# Refining a minibinder against a bacterial Crp/Fnr family regulator

The target was a putative bacterial transcriptional regulator of the Crp/Fnr family, possibly a single domain of it.

Target sequence: MRGLKTILSKHPLFKGLDKRYLQLIVDCASDVHFNSGDLIFREGEEADQFYIIREGRVALEVVLVPGREPIIIQVIGEGDVLGWSWLFPPYRWHFDARAVAPTQAIALDGKFLRTKCEKDHHLGYELMKRFANIIEKRLRAMRLQNPDMYAIHA

Its site spanned strands (V62, I71 to I73), a helix (including A132, I135, L139 and M142) and loops bearing both nonpolar residues (L64, V65, W84, F88, F95) and charged ones (E43, R68, R143).

The starting binder had 67 residues: SKFSELIEDYQAFPGALESLRELLSKNNLKEAKTFAKIFLAALGVDEEVYEKFEEYVDELIEEEEEE

Predicted complex (target, then binder):
Amino acid sequence: MRGLKTILSKHPLFKGLDKRYLQLIVDCASDVHFNSGDLIFREGEEADQFYIIREGRVALEVVLVPGREPIIIQVIGEGDVLGWSWLFPPYRWHFDARAVAPTQAIALDGKFLRTKCEKDHHLGYELMKRFANIIEKRLRAMRLQNPDMYAIHA
Amino acid sequence: SKFSELIEDYQAFPGALESLRELLSKNNLKEAKTFAKIFLAALGVDEEVYEKFEEYVDELIEEEEEE
């Protein structure tokens, strides 16, 4: 419990969050472990939890044709946030997430937090702002790495 | 606004993915390849992912031609 509070308070997603809100986040957080090959969540499932990777690697995958191998879209690691579909209707995952190495993560109860955000719009604003910033940075980094692939819609 | 644009891009992804799956399921492979270039570019996948997708579609084309 105390270890999670220290870790979460320093994470960019929660750094500087009001102490009352930080305690709420800590209260819905738990340590989880995934073995290499474990499926963390499936596309189309309800997005009820999200994760912060402490150690390991997770692949985001898409199955394009049933029965064939998935396409790996991205691999994320230490410090990265896994999953933000819990914030946006219809609150369902858009990708499969699979551990591709032994992975330690903090699981957060997104369904609980969503309910709290609906009742406390200051909390909702803070979390939405912080997740928007993370999403923007991830998309910008991808576009800068592959500029020729983005020219179609610029 | 910039925030609204990010939300719209993210929420458009499920529909785009289903369109690609529909093209693949109907063996519209030329159109699927063209559409996927736009889709994968929008996701920011690296060149290796894009090359694997092209190989994937080429394998589907070869399978159909051998029937």
């Amino acid at each position: 419990m105390r270890g999670l509070k220290t870790i979460l308070s320093k994470h960019p997603l929660f750094k500087g969050l009001d102490k009352r809100y930080l305690q709420l986040i800590v209260d819905c957080a738990s340590d989880v472990h995934f073995n290499s090959g474990d499926l963390i969540f499936r596309e189309g499932e309800e997005a009820d939890q999200f994760y912060i990777i402490r150690e390991g690697r997770v692949a985001l995958e898409v199955v394009l044709v049933p029965g064939r191998e998935p396409i790996i879209i991205q691999v994320i690691g230490e410090g990265d946030v896994l999953g933000w579909s819990w914030l946006f209707p219809p609150y369902r995952w858009h990708f499969d997430a699979r551990a591709v190495a032994p992975t330690q993560a903090i699981a957060l109860d997104g369904k609980f937090l969503r309910t709290k955000c609906e009742k406390d719009h200051h909390l909702g604003y803070e979390l939405m702002k912080r997740f928007a910033n993370i999403i923007e940075k991830r998309l910008r980094a991808m576009r800068l790495q592959n500029p020729d692939m983005y020219a179609i819609h610029a | 606004s910039k925030f609204s644009e990010l939300i719209e891009d993210y929420q458009a992804f499920p529909g785009a993915l289903e369109s690609l799956r529909e093209l693949l399921s109907k063996n519209n492979l030329k159109e699927a390849k063209t559409f996927a270039k736009i889709f994968l570019a929008a996701l920011g996948v690296d060149e290796e992912v894009y090359e694997k997708f092209e190989e994937y579609v080429d394998e589907l084309i070869e399978e159909e031609e051998e029937e």

All structures and binding effects here were computed, and none was measured. Each round made replacements in the template, meaning the best design so far.

## Round 1

The binder received Y to W at position 10 and Q to D at position 11, in helix 1, and E to Q at position 63, in helix 3. The starting design had no reliable placement on the target, so their original contacts were unknown. Following these replacements, the target was predicted to be bound worse than by the template. The variant could not be placed either, leaving the drop unexplained.

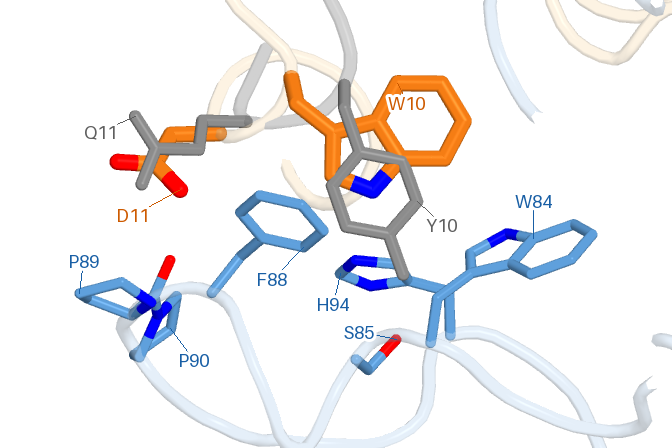
Replacements at binder positions 10 (Y to W) and 11 (Q to D), with old side chains gray, new ones orange, and target residues including W84, F88 and H94 blue. Only one of the repeated predictions is pictured each time, with dashes for its possible hydrogen bonds; a bond that most other predictions lack is treated as absent in the text.

## Round 2

F to L at position 3 shrank a helix 1 side chain whose contacts were unknown. For this replacement, predicted binding was about steady. The leucine rested against target A132, but the template was retained.

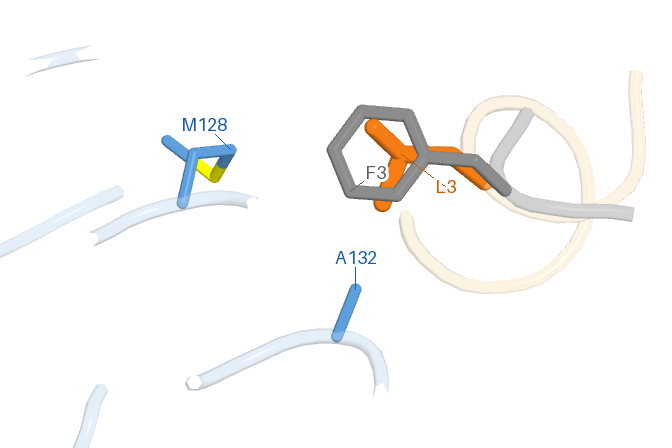
F to L at binder position 3, with target M128 and A132.

## Round 3

Next came L to Y at position 6, another helix 1 residue without established partners. The tyrosine, when placed in the template, left predicted binding roughly where it was. The binder's placement remained uncertain, and the leucine stayed.

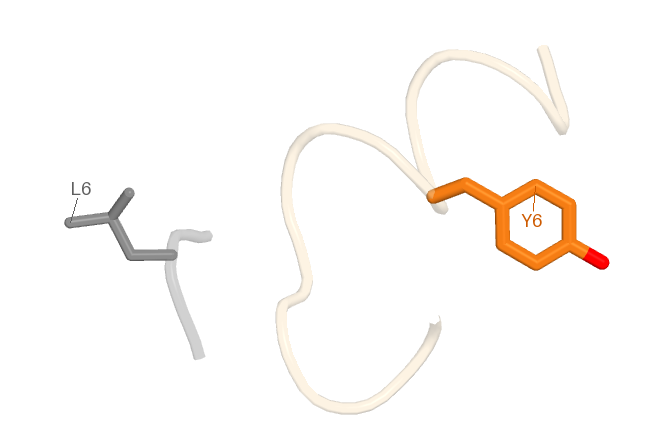
L to Y at binder position 6, with the old binder overlaid on the new pose and no target residue near enough to draw.

## Round 4

Y to E at position 10 exchanged a ring with no known contacts for an acid. Following this replacement, the target was predicted to be bound worse. No trustworthy complex emerged, though losing a large aromatic surface was a plausible cause. Tyrosine was kept.

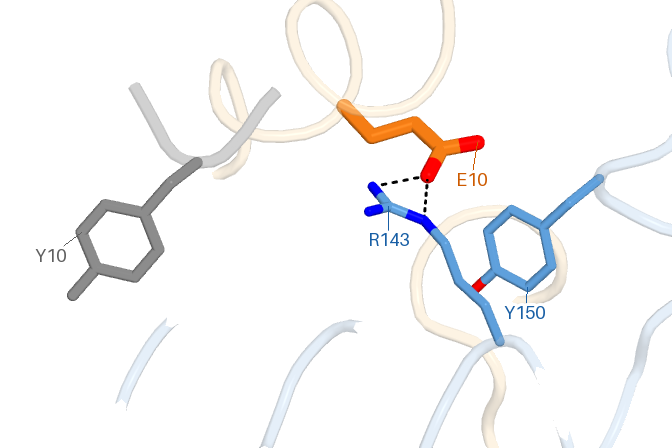
Y to E at binder position 10, with target R143 and Y150 and the old binder overlaid on the new pose.

## Round 5

Each helix received a replacement: L to V at position 17, K to R at position 30 and V to L at position 49. None of the old residues had defined contacts. For this set, predicted binding was higher, and it became the template.

The binder now had a credible placement. Its L49 lay against target I73, its V17 grazed target V62 and L64, and its R30 made no consistent contact. The longer leucine may have helped reach the target's strand, but no replacement was tested alone.

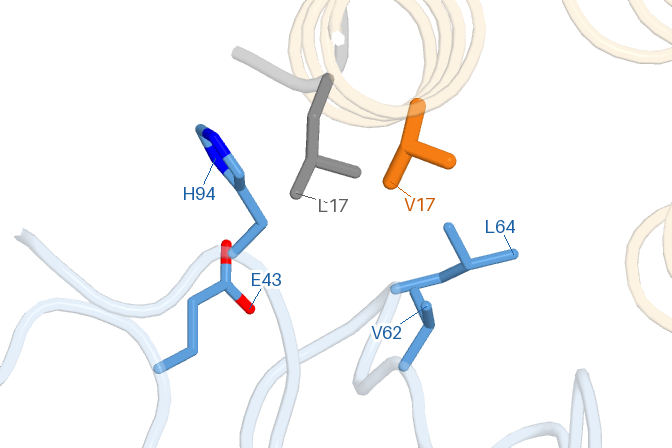
L to V at binder position 17, with target E43, V62, L64 and H94.

## Round 6

This round combined R to E at position 21, D to G at position 46 and F to N at position 53. Binder R21 had formed a salt bridge with target E43, hydrogen-bonded to the V63 backbone and leaned on L64. Binder D46, in a loop, had brushed target Q145, while F53 covered target L64, I71 and I73.

These replacements, when placed in the template, shifted predicted binding very unfavorably and were discarded. The placement became unreliable. Putting an acid beside target E43 and stripping a ring from a nonpolar patch were both plausible causes.

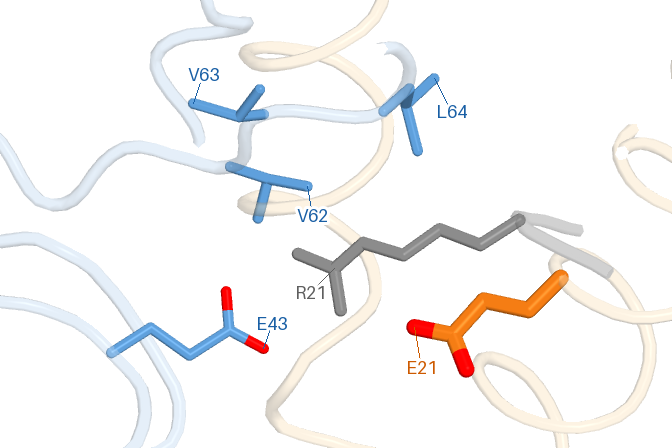
R to E at binder position 21, overlaid on the earlier pose, with target E43, V62, V63 and L64.

## Round 7

F to Y at position 3 added a hydroxyl to a ring that touched target A132. Following this replacement, the target was predicted to be bound about as well as by the template, which was kept. Tyrosine preserved the contact, suggesting room for the hydroxyl. Binder L6 also reached target I135, and binder Y56 hydrogen-bonded to the target's V65 backbone, without evident benefit.

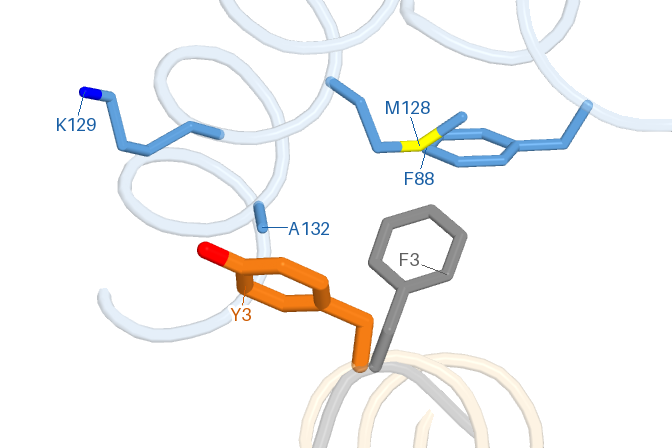
F to Y at binder position 3, with target F88, M128, K129 and A132.

## Round 8

The replacements were I to L at position 7, R to Q at position 21 and Y to F at position 56. Binder I7 had touched target F88, R21 had engaged target E43, V63 and L64, and Y56 had lain across target L64, V65, R68 and I71.

For this combination, predicted binding was far lower, and the template stood. No dependable pose remained. Glutamine could not form the arginine's salt bridge, a possible cause that this round did not isolate.

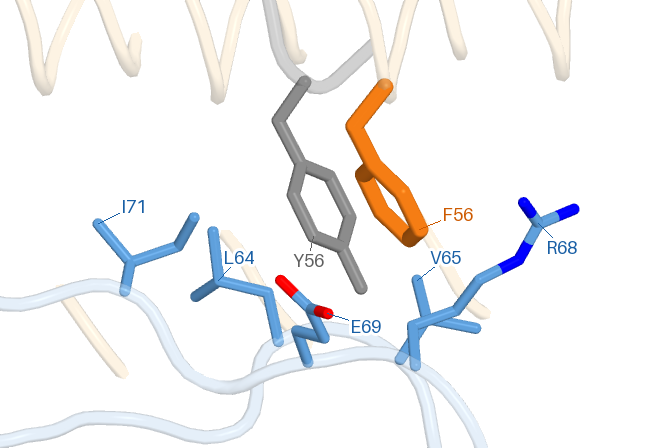
Y to F at binder position 56, with target L64, V65, R68, E69 and I71.

## Round 9

Helix 3 received Y to Q at position 56 and E to P at position 63. The tyrosine had covered the target's L64 and I71 patch, and the glutamate had paired with target R68. The pair, when placed in the template, shifted predicted binding unfavorably and was dropped. The binder's position became uncertain. Loss of the ring, loss of the salt bridge or proline's disruption of the helix could each have contributed.

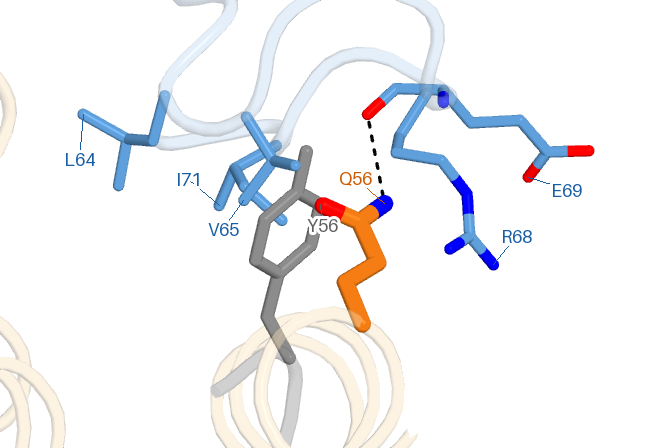
Y to Q at binder position 56, with target L64, V65, R68 and I71.

## Round 10

This variant carried A to W at position 42, K to F at position 52 and Y to N at position 56. Binder A42, in helix 2, had skimmed target M149 and H153. Binder K52 had lain along target I71 and hydrogen-bonded to the I72 backbone, near the patch under binder Y56.

Following these replacements, the target was predicted to be bound far worse, so none was kept. The complex could not be modelled with confidence. Tryptophan may have crowded its surroundings, while the other changes removed a hydrogen-bond donor and an interface ring.

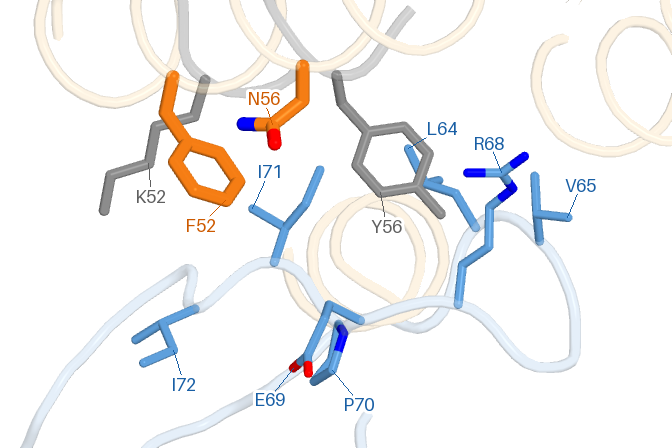
Y to N at binder position 56 and K to F at position 52, overlaid on the earlier pose, with target residues including L64, R68, I71 and I72.

## Round 11

Y to F at position 56 was tried alone, removing the hydroxyl from the ring over target L64, V65, R68 and I71. For this replacement, predicted binding was higher, and it was carried forward.

Phenylalanine kept the same partners, and binder L6 gained contact with target I135. This largely nonpolar patch apparently preferred a plain ring, consistent with the poorer variants carrying glutamine or asparagine here. The result also directed suspicion for round 8 toward positions 7 and 21.

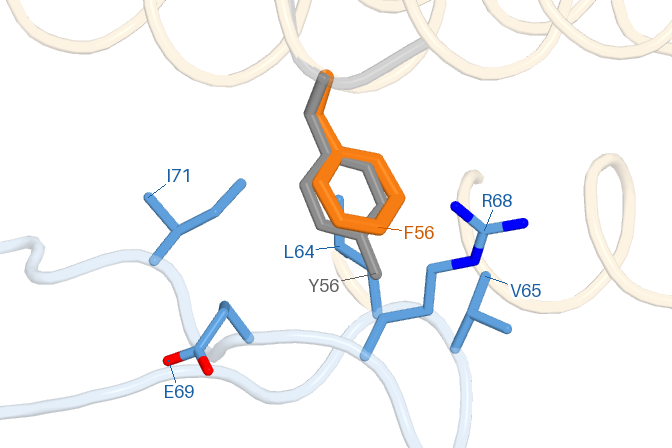
Y to F at binder position 56, with target L64, V65, R68, E69 and I71.

## Round 12

P to Q at position 14 changed a helix 1 residue that sat against target H94 and F95. The glutamine, when placed in the template, shifted predicted binding favorably and was adopted.

It still touched target H94 and now hydrogen-bonded to that residue's backbone. Binder L6, I7 and Y10 gained contacts with target L139, W84 and F95, respectively, and binder E18 no longer sat close to the like-charged target E43. Removing proline probably let the helix seat better, alongside any benefit from the new bond.

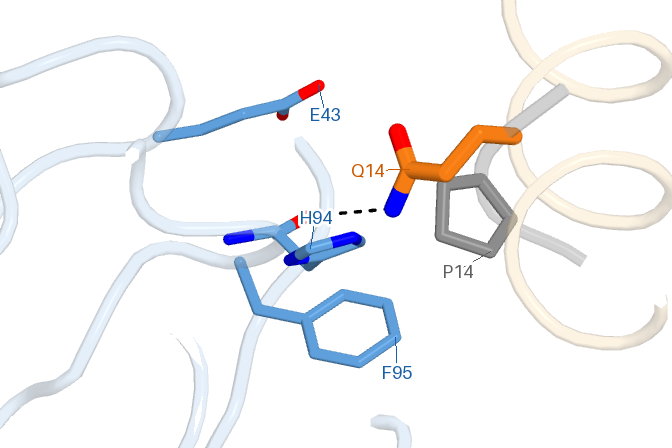
P to Q at binder position 14, with target E43, H94 and F95.

## Round 13

The binder received F to D at position 13, D to E at position 46 and F to L at position 53. Its F13 had contacted target F95 and M142, and its F53 target L64, I71 and I73. Its D46 had shared a backbone hydrogen bond with target M142 and touched R143.

Following these replacements, the target was predicted to be bound far worse, and the template was unchanged. No convincing pose was found. A charge against nonpolar residues at position 13 seemed the likeliest cause, though the smaller residue at 53 may also have mattered.

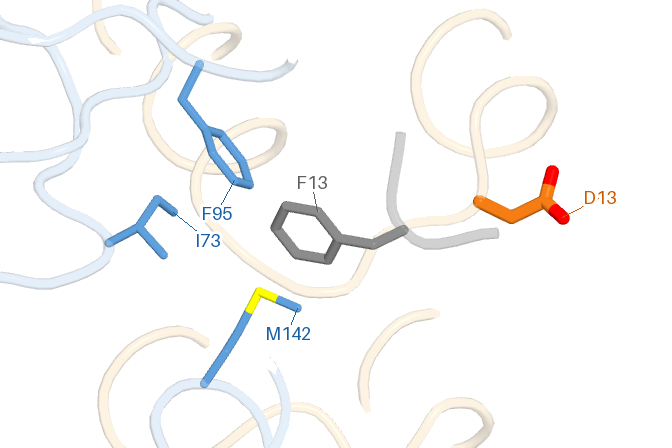
F to D at binder position 13, overlaid on the earlier pose, with target I73, F95 and M142.

## Round 14

F to L at position 3 returned, with the ring now touching target F88, M128, K129 and A132. For this replacement, predicted binding was essentially steady, and phenylalanine stayed. Leucine retained only target F88 and A132, and binder L6 lost contact with A132, suggesting that the missing contacts contributed little.

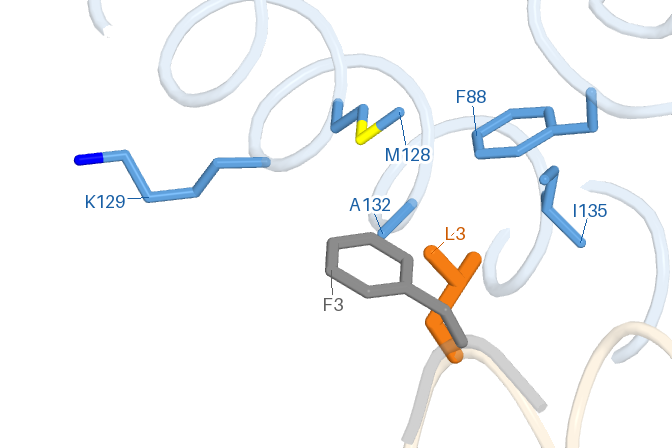
F to L at binder position 3, with target F88, M128, K129, A132 and I135.

## Round 15

Y to F at position 10 was paired with D to S at position 46. The tyrosine had nestled among target W84, F95, I135 and L139, and the aspartate had met target M142 and R143. The pair, when placed in the template, shifted predicted binding favorably, and both were kept.

Binder F10 touched target W84, H94, F95, L139 and M142, while S46 preserved the backbone hydrogen bond to target M142 and the R143 contact. A ring without a hydroxyl may have suited this nonpolar pocket, but the serine's share could not be separated.

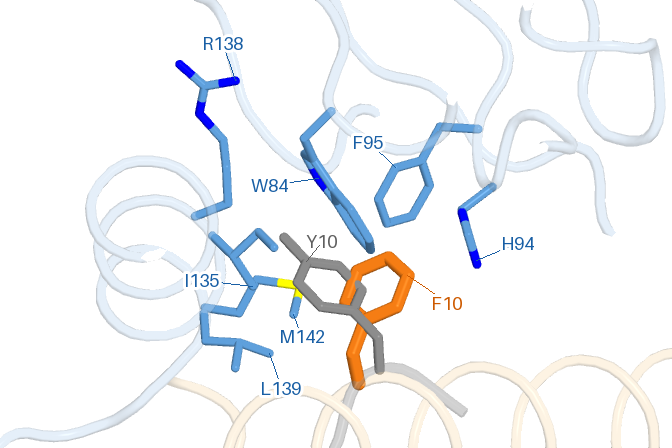
Y to F at binder position 10, with target residues including W84, H94, F95, L139 and M142.

## Round 16

This round combined F to L at position 3, I to L at position 7 and G to E at position 44. Binder F3 had rested on target F88, A132 and I135. Binder I7 had lightly touched target W84 and I135, and G44, in a loop, had grazed target M142, R143 and L144.

Following these replacements, the target was predicted to be bound far worse, and they were set aside. The pose became unreliable. Since leucine had been tolerated at position 3, the other changes were likelier causes.

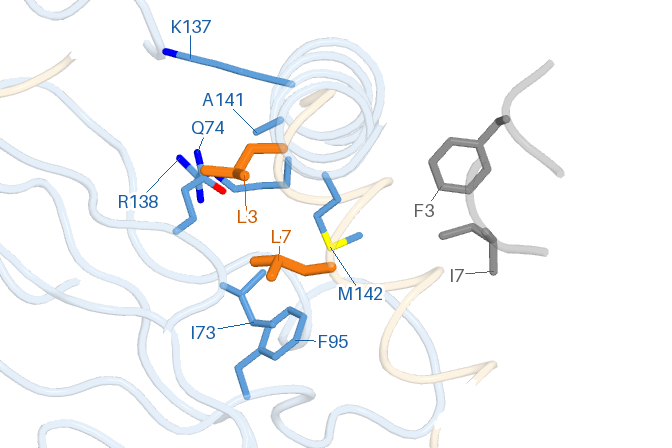
F to L at binder position 3 and I to L at position 7, overlaid on the earlier pose, with target residues including I73, F95, R138 and M142.

## Round 17

F to L at position 3 and G to E at position 44 were tried with I7 intact, altering the ring by target F88 and the loop by target M142. For this pair, predicted binding was far lower, and the template remained.

Binder L3 kept target F88 and A132, and E44 only brushed target R143. Binder L6, L49 and F53 lost target L139, M142 and I73, respectively. Such scattered losses suggested that the whole binder had shifted.

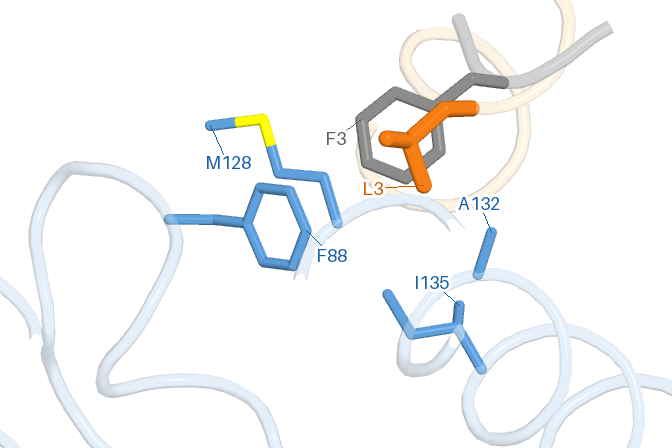
F to L at binder position 3, with target F88, M128, A132 and I135.

## Round 18

G to E at position 44 was made alone, where glycine had skirted target M142 to L144. This replacement, when placed in the template, shifted predicted binding very unfavorably and was not kept.

The glutamate lay against target Y150 instead. Glycine probably allowed a loop conformation or close approach that glutamate could not. This replacement could by itself account for the losses in rounds 16 and 17.

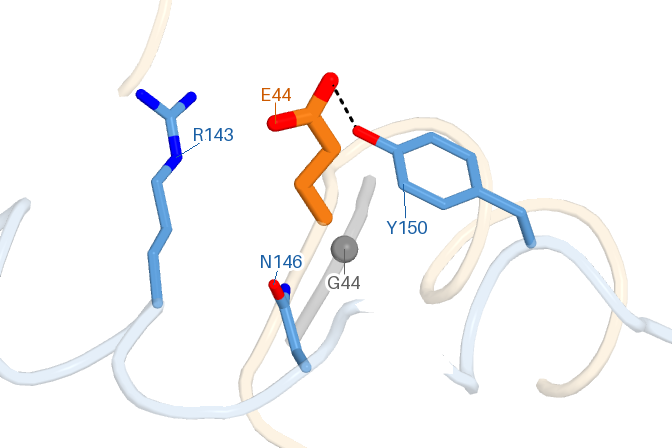
G to E at binder position 44, with target R143, N146 and Y150.

## The final design

The best design came from round 15. It had a confidently modelled interface and was predicted to bind far better than the start, carrying F10, Q14, V17, R30, S46, L49 and F56.

Final sequence: SKFSELIEDFQAFQGAVESLRELLSKNNLREAKTFAKIFLAALGVSEELYEKFEEFVDELIEEEEEE

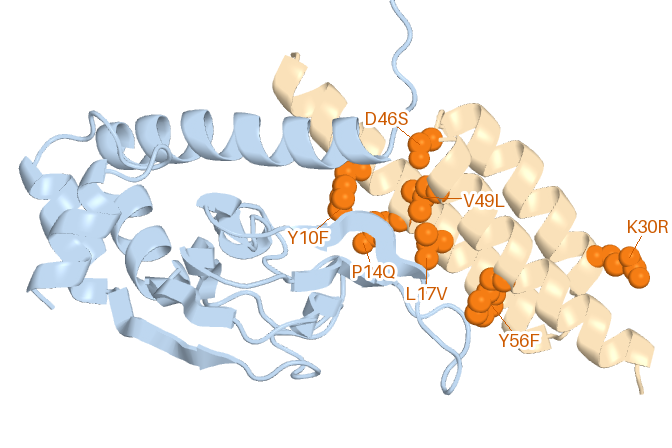
The final complex, with the target pale blue, the binder pale orange and side chains differing from the start as orange spheres.

## What this target wants

The predictions favored nonpolar side chains on two patches. In binder helix 1, F10 and F13, supported by L6, covered the target region around W84, F95, L139 and M142. In helix 3, L49, F53 and F56 covered target L64, V65, I71 and I73. Phenylalanine was preferred to tyrosine at position 56, and possibly at 10, whereas position 3 accepted F, L or Y.

Polar contacts bordered these patches. Glutamine was favored over proline at binder position 14, where it bonded to the target's H94 backbone. Binder D9, R21 and E63 formed salt bridges with target R143, E43 and R68, respectively, while binder K52 and S46 bonded to the target backbone at I72 and M142. Their individual contributions were not isolated, and binder E18 again sat near the like-charged target E43.

The predictions favored keeping glycine at binder position 44 and argued against glutamate there or at 10. With less certainty, because the replacements came in groups, they also argued against losing R21 or putting polar residues in place of the rings at 13, 53 and 56.